The target is a histidine kinase from Thermoproteaceae.

Target sequence: MVAPAGGLKAGDLVRRPPVTITPQATLLEAVDRLVEHNIGALVVVRPEEPDAALAVISERDVVKALNMRMALSSPVEAFMSPGVISVEASEPVSRAAELMWRYNIRHLVVTKGGRLYGVISIRDLLRPESLKSLCRSQ

Starting minibinder sequence: PTLLQRLFDALDMLLAADLDGAERELRSVQRSIRAAAPSEEVDQANIRLNLLFEFLPYRRREKARRARLGLKN

Computed backbone of the complex, before any changes:
């Protein structure tokens, strides 16, 4: 990936479309989608508003739901944490790192013009080009 | 040198596979952060420190795998 002039931005870390799920989908479906796509988080969206993230469902959230003994048929809305912490694609990777640190989260929604663009993870921040951008002194 | 410059030096060590040197430097920066008064500079350094500490074990596993395969670095 060729970095743009002025350093890496959060959007530059997005490698694939976000994998989504509806609030009415089941816990089992959430597990299946995480495994199928080999990813750590899903974005909850309503079918009528696919560009508006409602929540993120991470592997941590799934483990927590299972620890609470929720049925596999339980809807995502029953265990999702409503609200989304996001970063605009044009913001620097340092802002993404700051949000993940501040809120103790490992996945972050990326928006572009306010619309759902992707999801990045702490692993994306650990790529050498991202670390170099984060650690570059002025 | 600033905290950010020291973290940049540690990253250079990590990328060059001087993993013991990198760990030594990261722990030195960590001690400096723990002794410092809260500030924006300290917060920004702490964010980077945490990421580099997460990168260290990944690099150690990668270096060990390459050594088993007879690869340099």
């Amino acid at each position: 990936m060729v970095a743009p002039a002025g350093g890496l931005k959060a959007g530059d870390l997005v490698r694939r479309p976000p994998v989504t799920i509806t609030p009415q989908a089941t816990l089992l479906e959430a597990v299946d989608r995480l495994v199928e796509h080999n990813i750590g988080a899903l974005v909850v969206v309503r079918p009528e508003e696919p560009d508006a993230a409602l929540a993120v469902i991470s592997e941590r959230d799934v483990v927590k739901a299972l620890n609470m003994r929720m049925a596999l048929s339980s809807p995502v809305e029953a265990f999702m944490s409503p609200g989304v912490i996001s970063v605009e694609a044009s913001e620097p990777v340092s802002r993404a790192a700051e949000l993940m640190w501040r809120y103790n989260i490992r996945h972050l929604v990326v928006t572009k013009g306010g619309r759902l663009y992707g999801v990045i993870s702490i692993r994306d921040l650990l790529r050498p080009e991202s670390l170099k951008s984060l650690c570059r002194s002025q | 040198p600033t905290l950010l410059q020291r973290l940049f030096d540690a990253l250079d060590m990590l990328l060059a596979a001087d993993l013991d040197g990198a760990e030594r430097e990261l722990r030195s920066v960590q001690r400096s952060i723990r002794a410092a008064a809260p500030s924006e500079e300290v917060d920004q350094a702490n964010i980077r420190l945490n990421l580099l500490f997460e990168f260290l074990p990944y690099r150690r596993r990668e270096k060990a795998r390459r050594a088993r395969l007879g690869l340099k670095n």

No experiment stands behind the structures or binding outcomes described here; all are computed predictions.

## Design 1: Gln5Leu

Gln5, in the binder's first helix, only grazes target Ser137. Relative to the starting design, Gln5Leu is predicted to disfavor complex formation. The variant has no reliable pose, and so faint an original contact does not explain the loss. The start remains the incumbent, the best design so far.

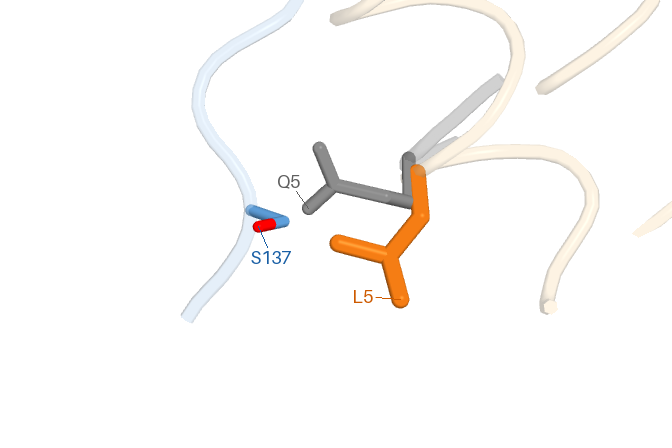
Gln5Leu overlaid on the earlier pose, with the old side chain gray, the new one orange and target Ser137 blue. The close-ups each come from a single predicted structure, whose polar contacts are dashed; some don't hold up in repeat predictions, and the text doesn't count them.

## Design 2: Leu52Lys

Leu52, in the binder's third helix, rests against target Leu131 and Cys135. The Leu52Lys variant is predicted to bind far less tightly than the incumbent. Its placement is uncertain, but burying a charge against these nonpolar side chains is probably costly.

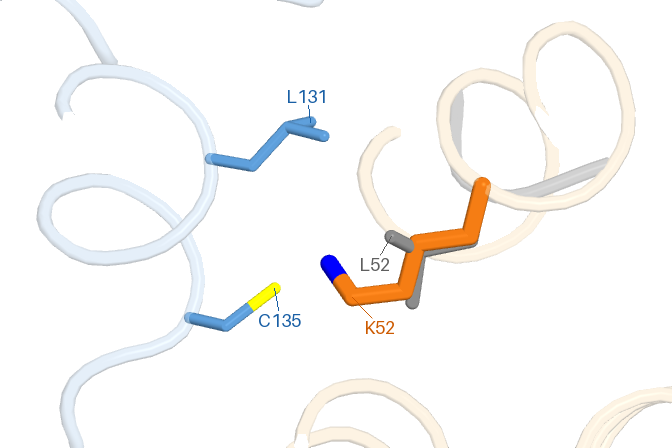
Leu52Lys overlaid on the earlier pose, beside target Leu131 and Cys135.

## Design 3: Asp43Tyr

Binder Asp43, in helix 3, lies against target Trp101. Benchmarked against the incumbent, Asp43Tyr ranks far higher for predicted binding and is carried forward. The tyrosine keeps the Trp101 contact, and both packs against and hydrogen-bonds to target Glu98. Elsewhere, binder Asn50 gains contact with Trp101, while binder Arg48 loses target Cys135. The ring likely helps by covering more surface while removing a negative charge near Glu98.

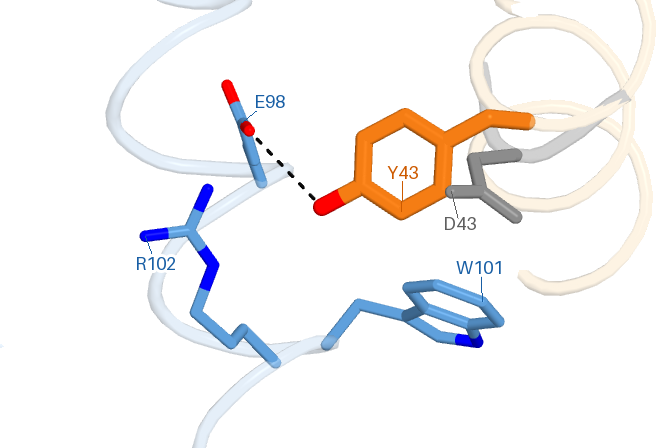
Asp43Tyr with target Glu98, Trp101 and Arg102.

## Design 4: Leu51Val

Binder Leu51, in helix 3, nestles among target Ile122, Leu125 and Leu126. Introduced into the incumbent, Leu51Val produces a predicted loss in binding. Valine touches target Leu125 and Leu134 but misses Ile122 and Leu126, and binder Leu52 loses target Leu131. The shorter side chain seems to underfill this hydrophobic patch.

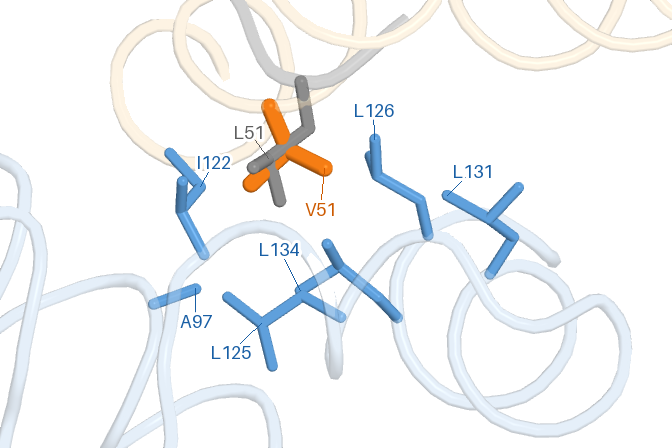
Leu51Val with target residues including Ile122, Leu125, Leu126 and Leu134.

## Design 5: Leu15Gln

Binder Leu15, in helix 1, contacts target Pro128 and Lys132. Carrying Leu15Gln, the binder is expected to be much weaker than the incumbent. Glutamine only skims those residues, and binder Leu52 and Glu54 lose target Leu131 and Leu126, respectively. A polar amide is probably a poor match for the proline ring and lysine's hydrocarbon stem.

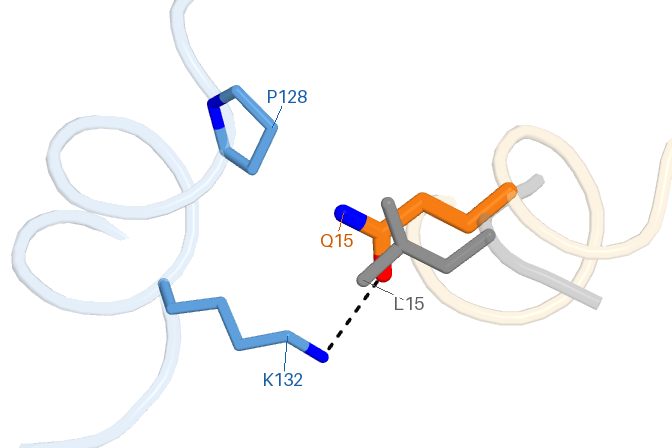
Leu15Gln with target Pro128 and Lys132.

## Design 6: Leu11Trp

Binder Leu11, in helix 1, sits against target Leu131, Lys132 and Cys135. Relative to the incumbent, Leu11Trp is predicted to strongly disfavor complex formation. No dependable pose emerges; the indole may be too bulky for the space leucine fills.

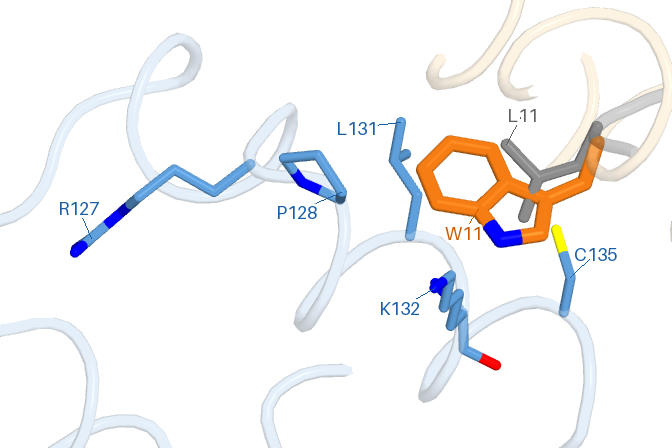
Leu11Trp overlaid on the earlier pose, with target residues including Leu131, Lys132 and Cys135.

## Design 7: Tyr43His

Binder Tyr43 touches target Trp101 and hydrogen-bonds to target Glu98. The modelled Tyr43His complex is far less tight than the incumbent's, and its geometry is uncertain. Histidine is also aromatic, but may be too short to engage both partners as tyrosine does.

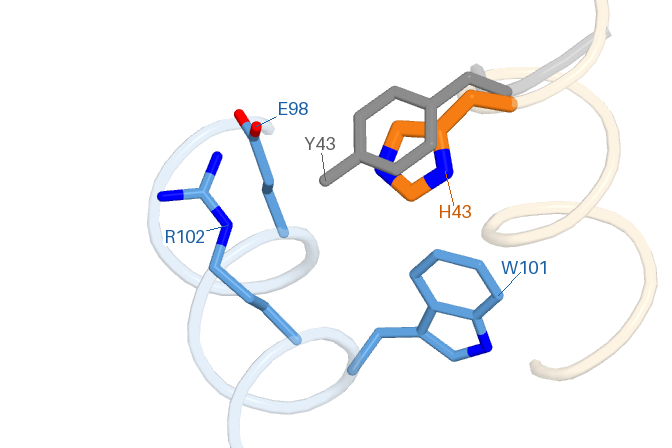
Tyr43His overlaid on the earlier pose, beside target Glu98, Trp101 and Arg102.

## Design 8: Leu7Gly

Binder Leu7, in helix 1, makes only glancing contact with target Cys135. Against the incumbent, Leu7Gly ranks far lower for predicted binding. The variant cannot be placed reliably. Glycine favors helices poorly and has no side chain to pack, so the damage may lie in the binder's own fold.

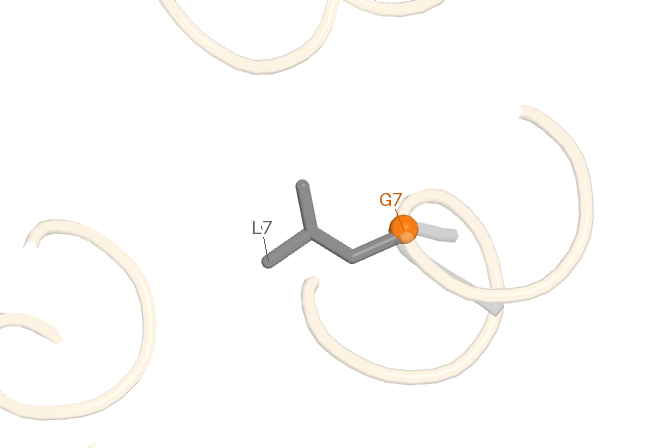
Leu7Gly, with no target residue near enough to show.

## Design 9: Phe55Leu

Binder Phe55, in helix 3, leans on target Leu126 and Leu131. Introduced into the incumbent, Phe55Leu produces a large loss in computed binding. There is no trustworthy pose to inspect, but leucine, though hydrophobic, may lack the breadth to bridge these residues.

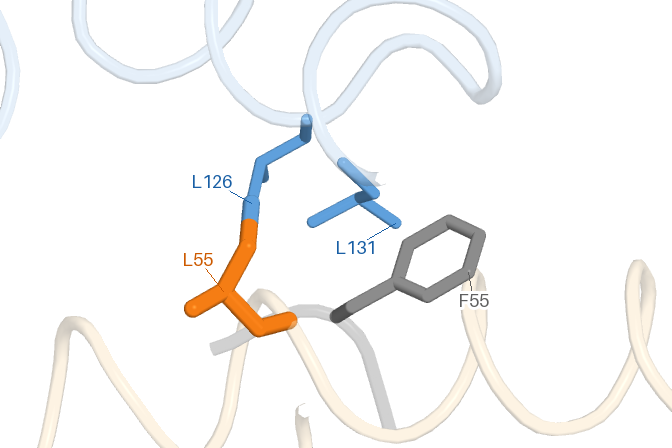
Phe55Leu with target Leu126 and Leu131.

## Design 10: Leu7Phe

This swap enlarges binder Leu7, which just brushes target Cys135. Carrying Leu7Phe, the binder is predicted to be far weaker than the incumbent, with no well-defined pose. Since both glycine and phenylalanine fare badly, leucine's size and shape probably matter for positioning helix 1.

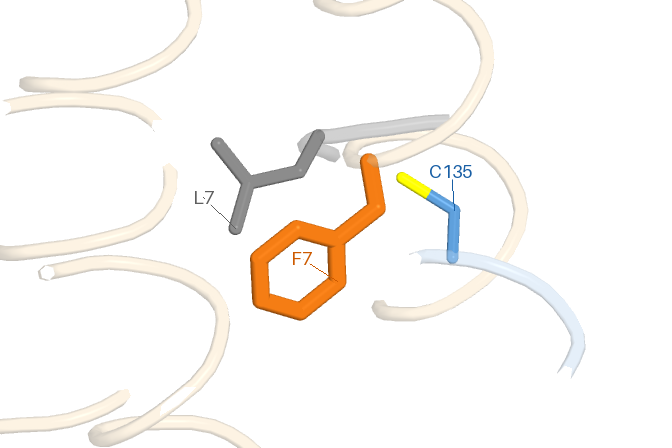
Leu7Phe with target Cys135.

## Design 11: Asn50Asp

Binder Asn50, in helix 3, touches target Trp101. Relative to the incumbent, Asn50Asp seems to leave predicted complex formation about the same, and it is not kept. Aspartate retains the contact and adds a hydrogen bond to Trp101, while binder Glu54 loses target Ile122. That loss, or the cost of stripping water from a charge, may offset the new bond.

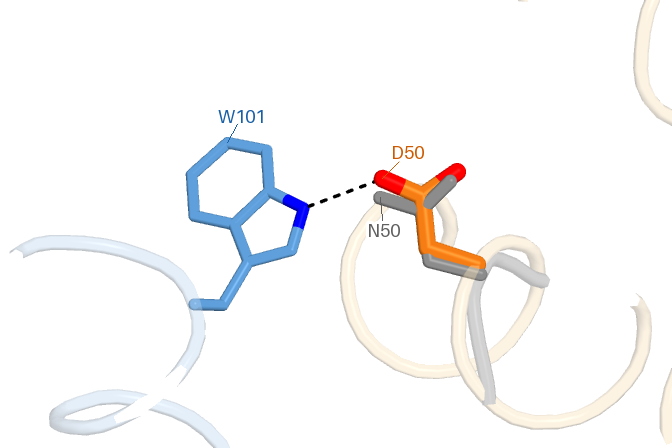
Asn50Asp with target Trp101.

## Design 12: Leu51Tyr

This swap puts a ring at binder Leu51, which faces target Ile122, Leu125 and Leu126. The Leu51Tyr variant is predicted to bind much less tightly than the incumbent. Its pose is unresolved, but tyrosine plausibly crowds the patch and buries a hydroxyl. Together with the valine result, this suggests a site sized for leucine.

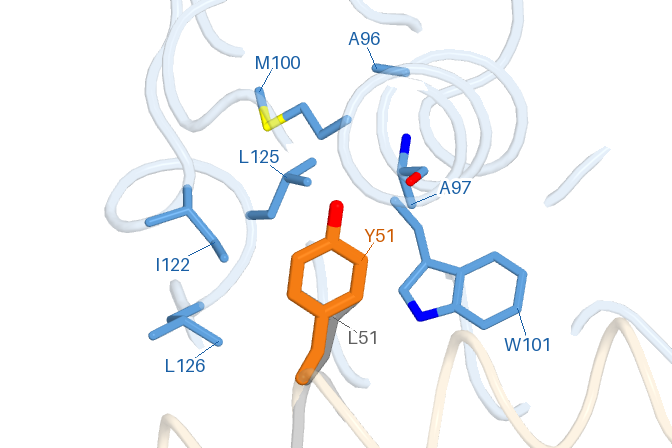
Leu51Tyr overlaid on the earlier pose, with target residues including Trp101, Ile122, Leu125 and Leu126.

## Design 13: Tyr58Met

Binder Tyr58, in helix 3, has no consistent contact with the target. Benchmarked against the incumbent, Tyr58Met ranks higher for predicted binding and is carried forward alongside Asp43Tyr. Methionine reaches target Leu126, probably because its flexible, nonpolar chain can settle where the rigid ring does not.

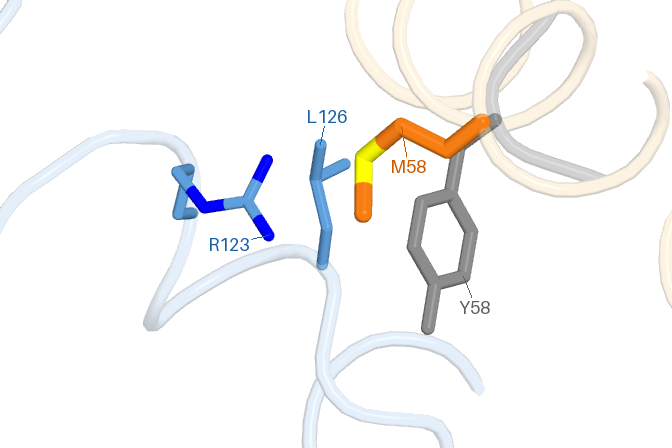
Tyr58Met with target Arg123 and Leu126.

## Design 14: Leu4Ile

Binder Leu4, in helix 1, lightly touches target Cys135 and Ser137. Introduced into the incumbent, Leu4Ile produces a large predicted loss in binding. Isoleucine grazes only Cys135, and binder Phe8 loses target Arg136. Branching next to the backbone may disturb the helix, though these small contact changes hardly explain the size of the loss.

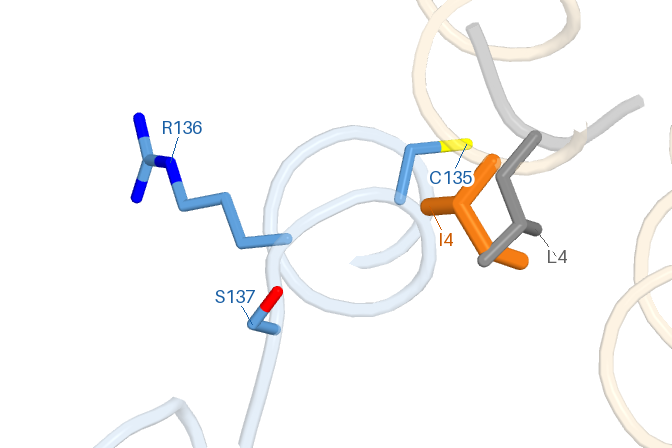
Leu4Ile with target Cys135, Arg136 and Ser137.

## Design 15: Phe8Arg

Binder Phe8, in helix 1, lies against target Cys135 and Arg136. Carrying Phe8Arg, the binder is expected to be stronger than the incumbent, and takes its place. Arginine still contacts Arg136, despite their like charges, and hydrogen-bonds to the backbone of Cys135. A long hydrogen-bond donor likely suits this spot because a target helix ends here, and such ends leave backbone carbonyls free.

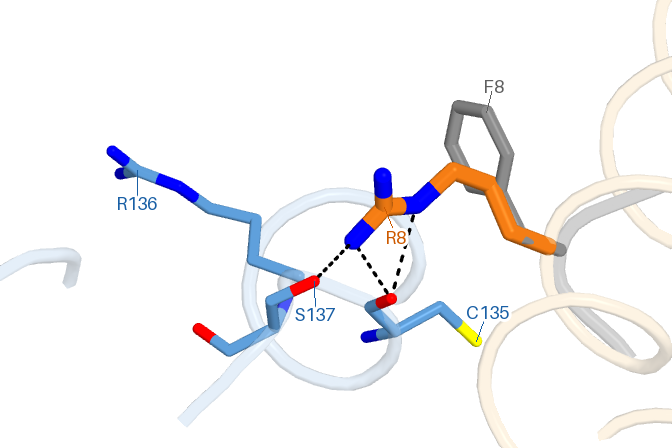
Phe8Arg with target Cys135, Arg136 and Ser137.

## Design 16: Arg48Ile

Binder Arg48, in helix 3, rests on target Leu134 and hydrogen-bonds to its backbone. Relative to the incumbent, Arg48Ile is predicted to leave complex formation essentially unaffected, and it is not kept. Isoleucine touches Leu134 without the bond. Binder Tyr43 also loses its hydrogen bond to target Glu98, and binder Leu51 loses target Leu125. Nonpolar contact may suffice here, but the contacts do not explain why these losses cost so little.

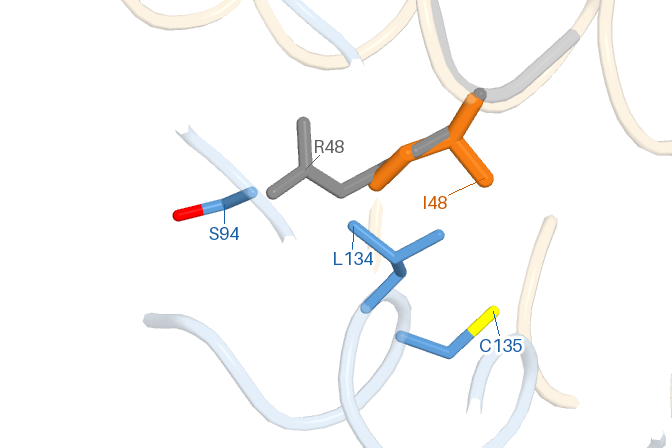
Arg48Ile with target Ser94, Leu134 and Cys135.

## What the predictions favor

The best design overall is Phe8Arg + Asp43Tyr + Tyr58Met, which ranks far above the start for predicted binding and has a confidently modelled interface.

Final sequence: PTLLQRLRDALDMLLAADLDGAERELRSVQRSIRAAAPSEEVYQANIRLNLLFEFLPMRRREKARRARLGLKN

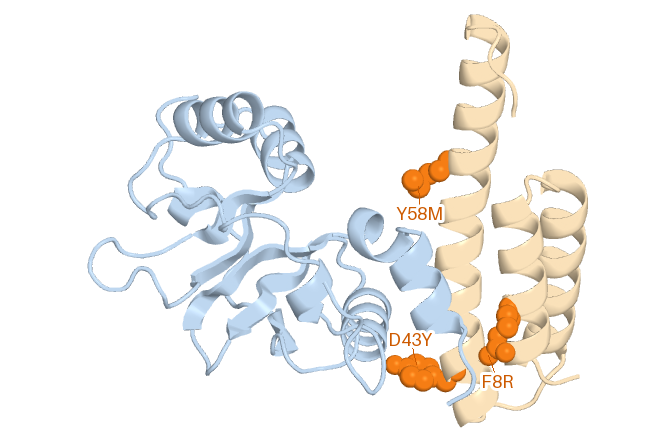
The whole final complex, with the target pale blue, the binder pale orange and the Phe8Arg + Asp43Tyr + Tyr58Met side chains as orange spheres.

The predictions favor a closely fitted hydrophobic center. Binder Leu51, Leu52 and Phe55 cover target Leu125, Leu126 and Leu131, and a flexible methionine at binder position 58 extends that cover. From helix 1, binder Leu11 and Leu15 meet the target surface formed by Pro128, Leu131, Lys132 and Cys135. Leucine is also preferred over the alternatives tried at binder positions 4 and 7.

Around this center, the models favor side chains that both pack and hydrogen-bond: tyrosine at binder position 43 for target Glu98 and Trp101, and arginine at position 8 for target Arg136 and the Cys135 backbone. Binder positions 48 and 50 tolerate the swaps tried, so a hydrogen bond gained or lost need not change the ranking. Binder Ile47 contacts target Ala97, Glu98 and Trp101, and binder Glu54 forms a salt bridge with target Arg106, though no swap tests either.

The predictions argue against charged or polar side chains at binder positions 15 and 52, bulky rings at 7, 11 and 51, smaller residues at 7, 43, 51 and 55, and even the seemingly mild change to isoleucine at 4.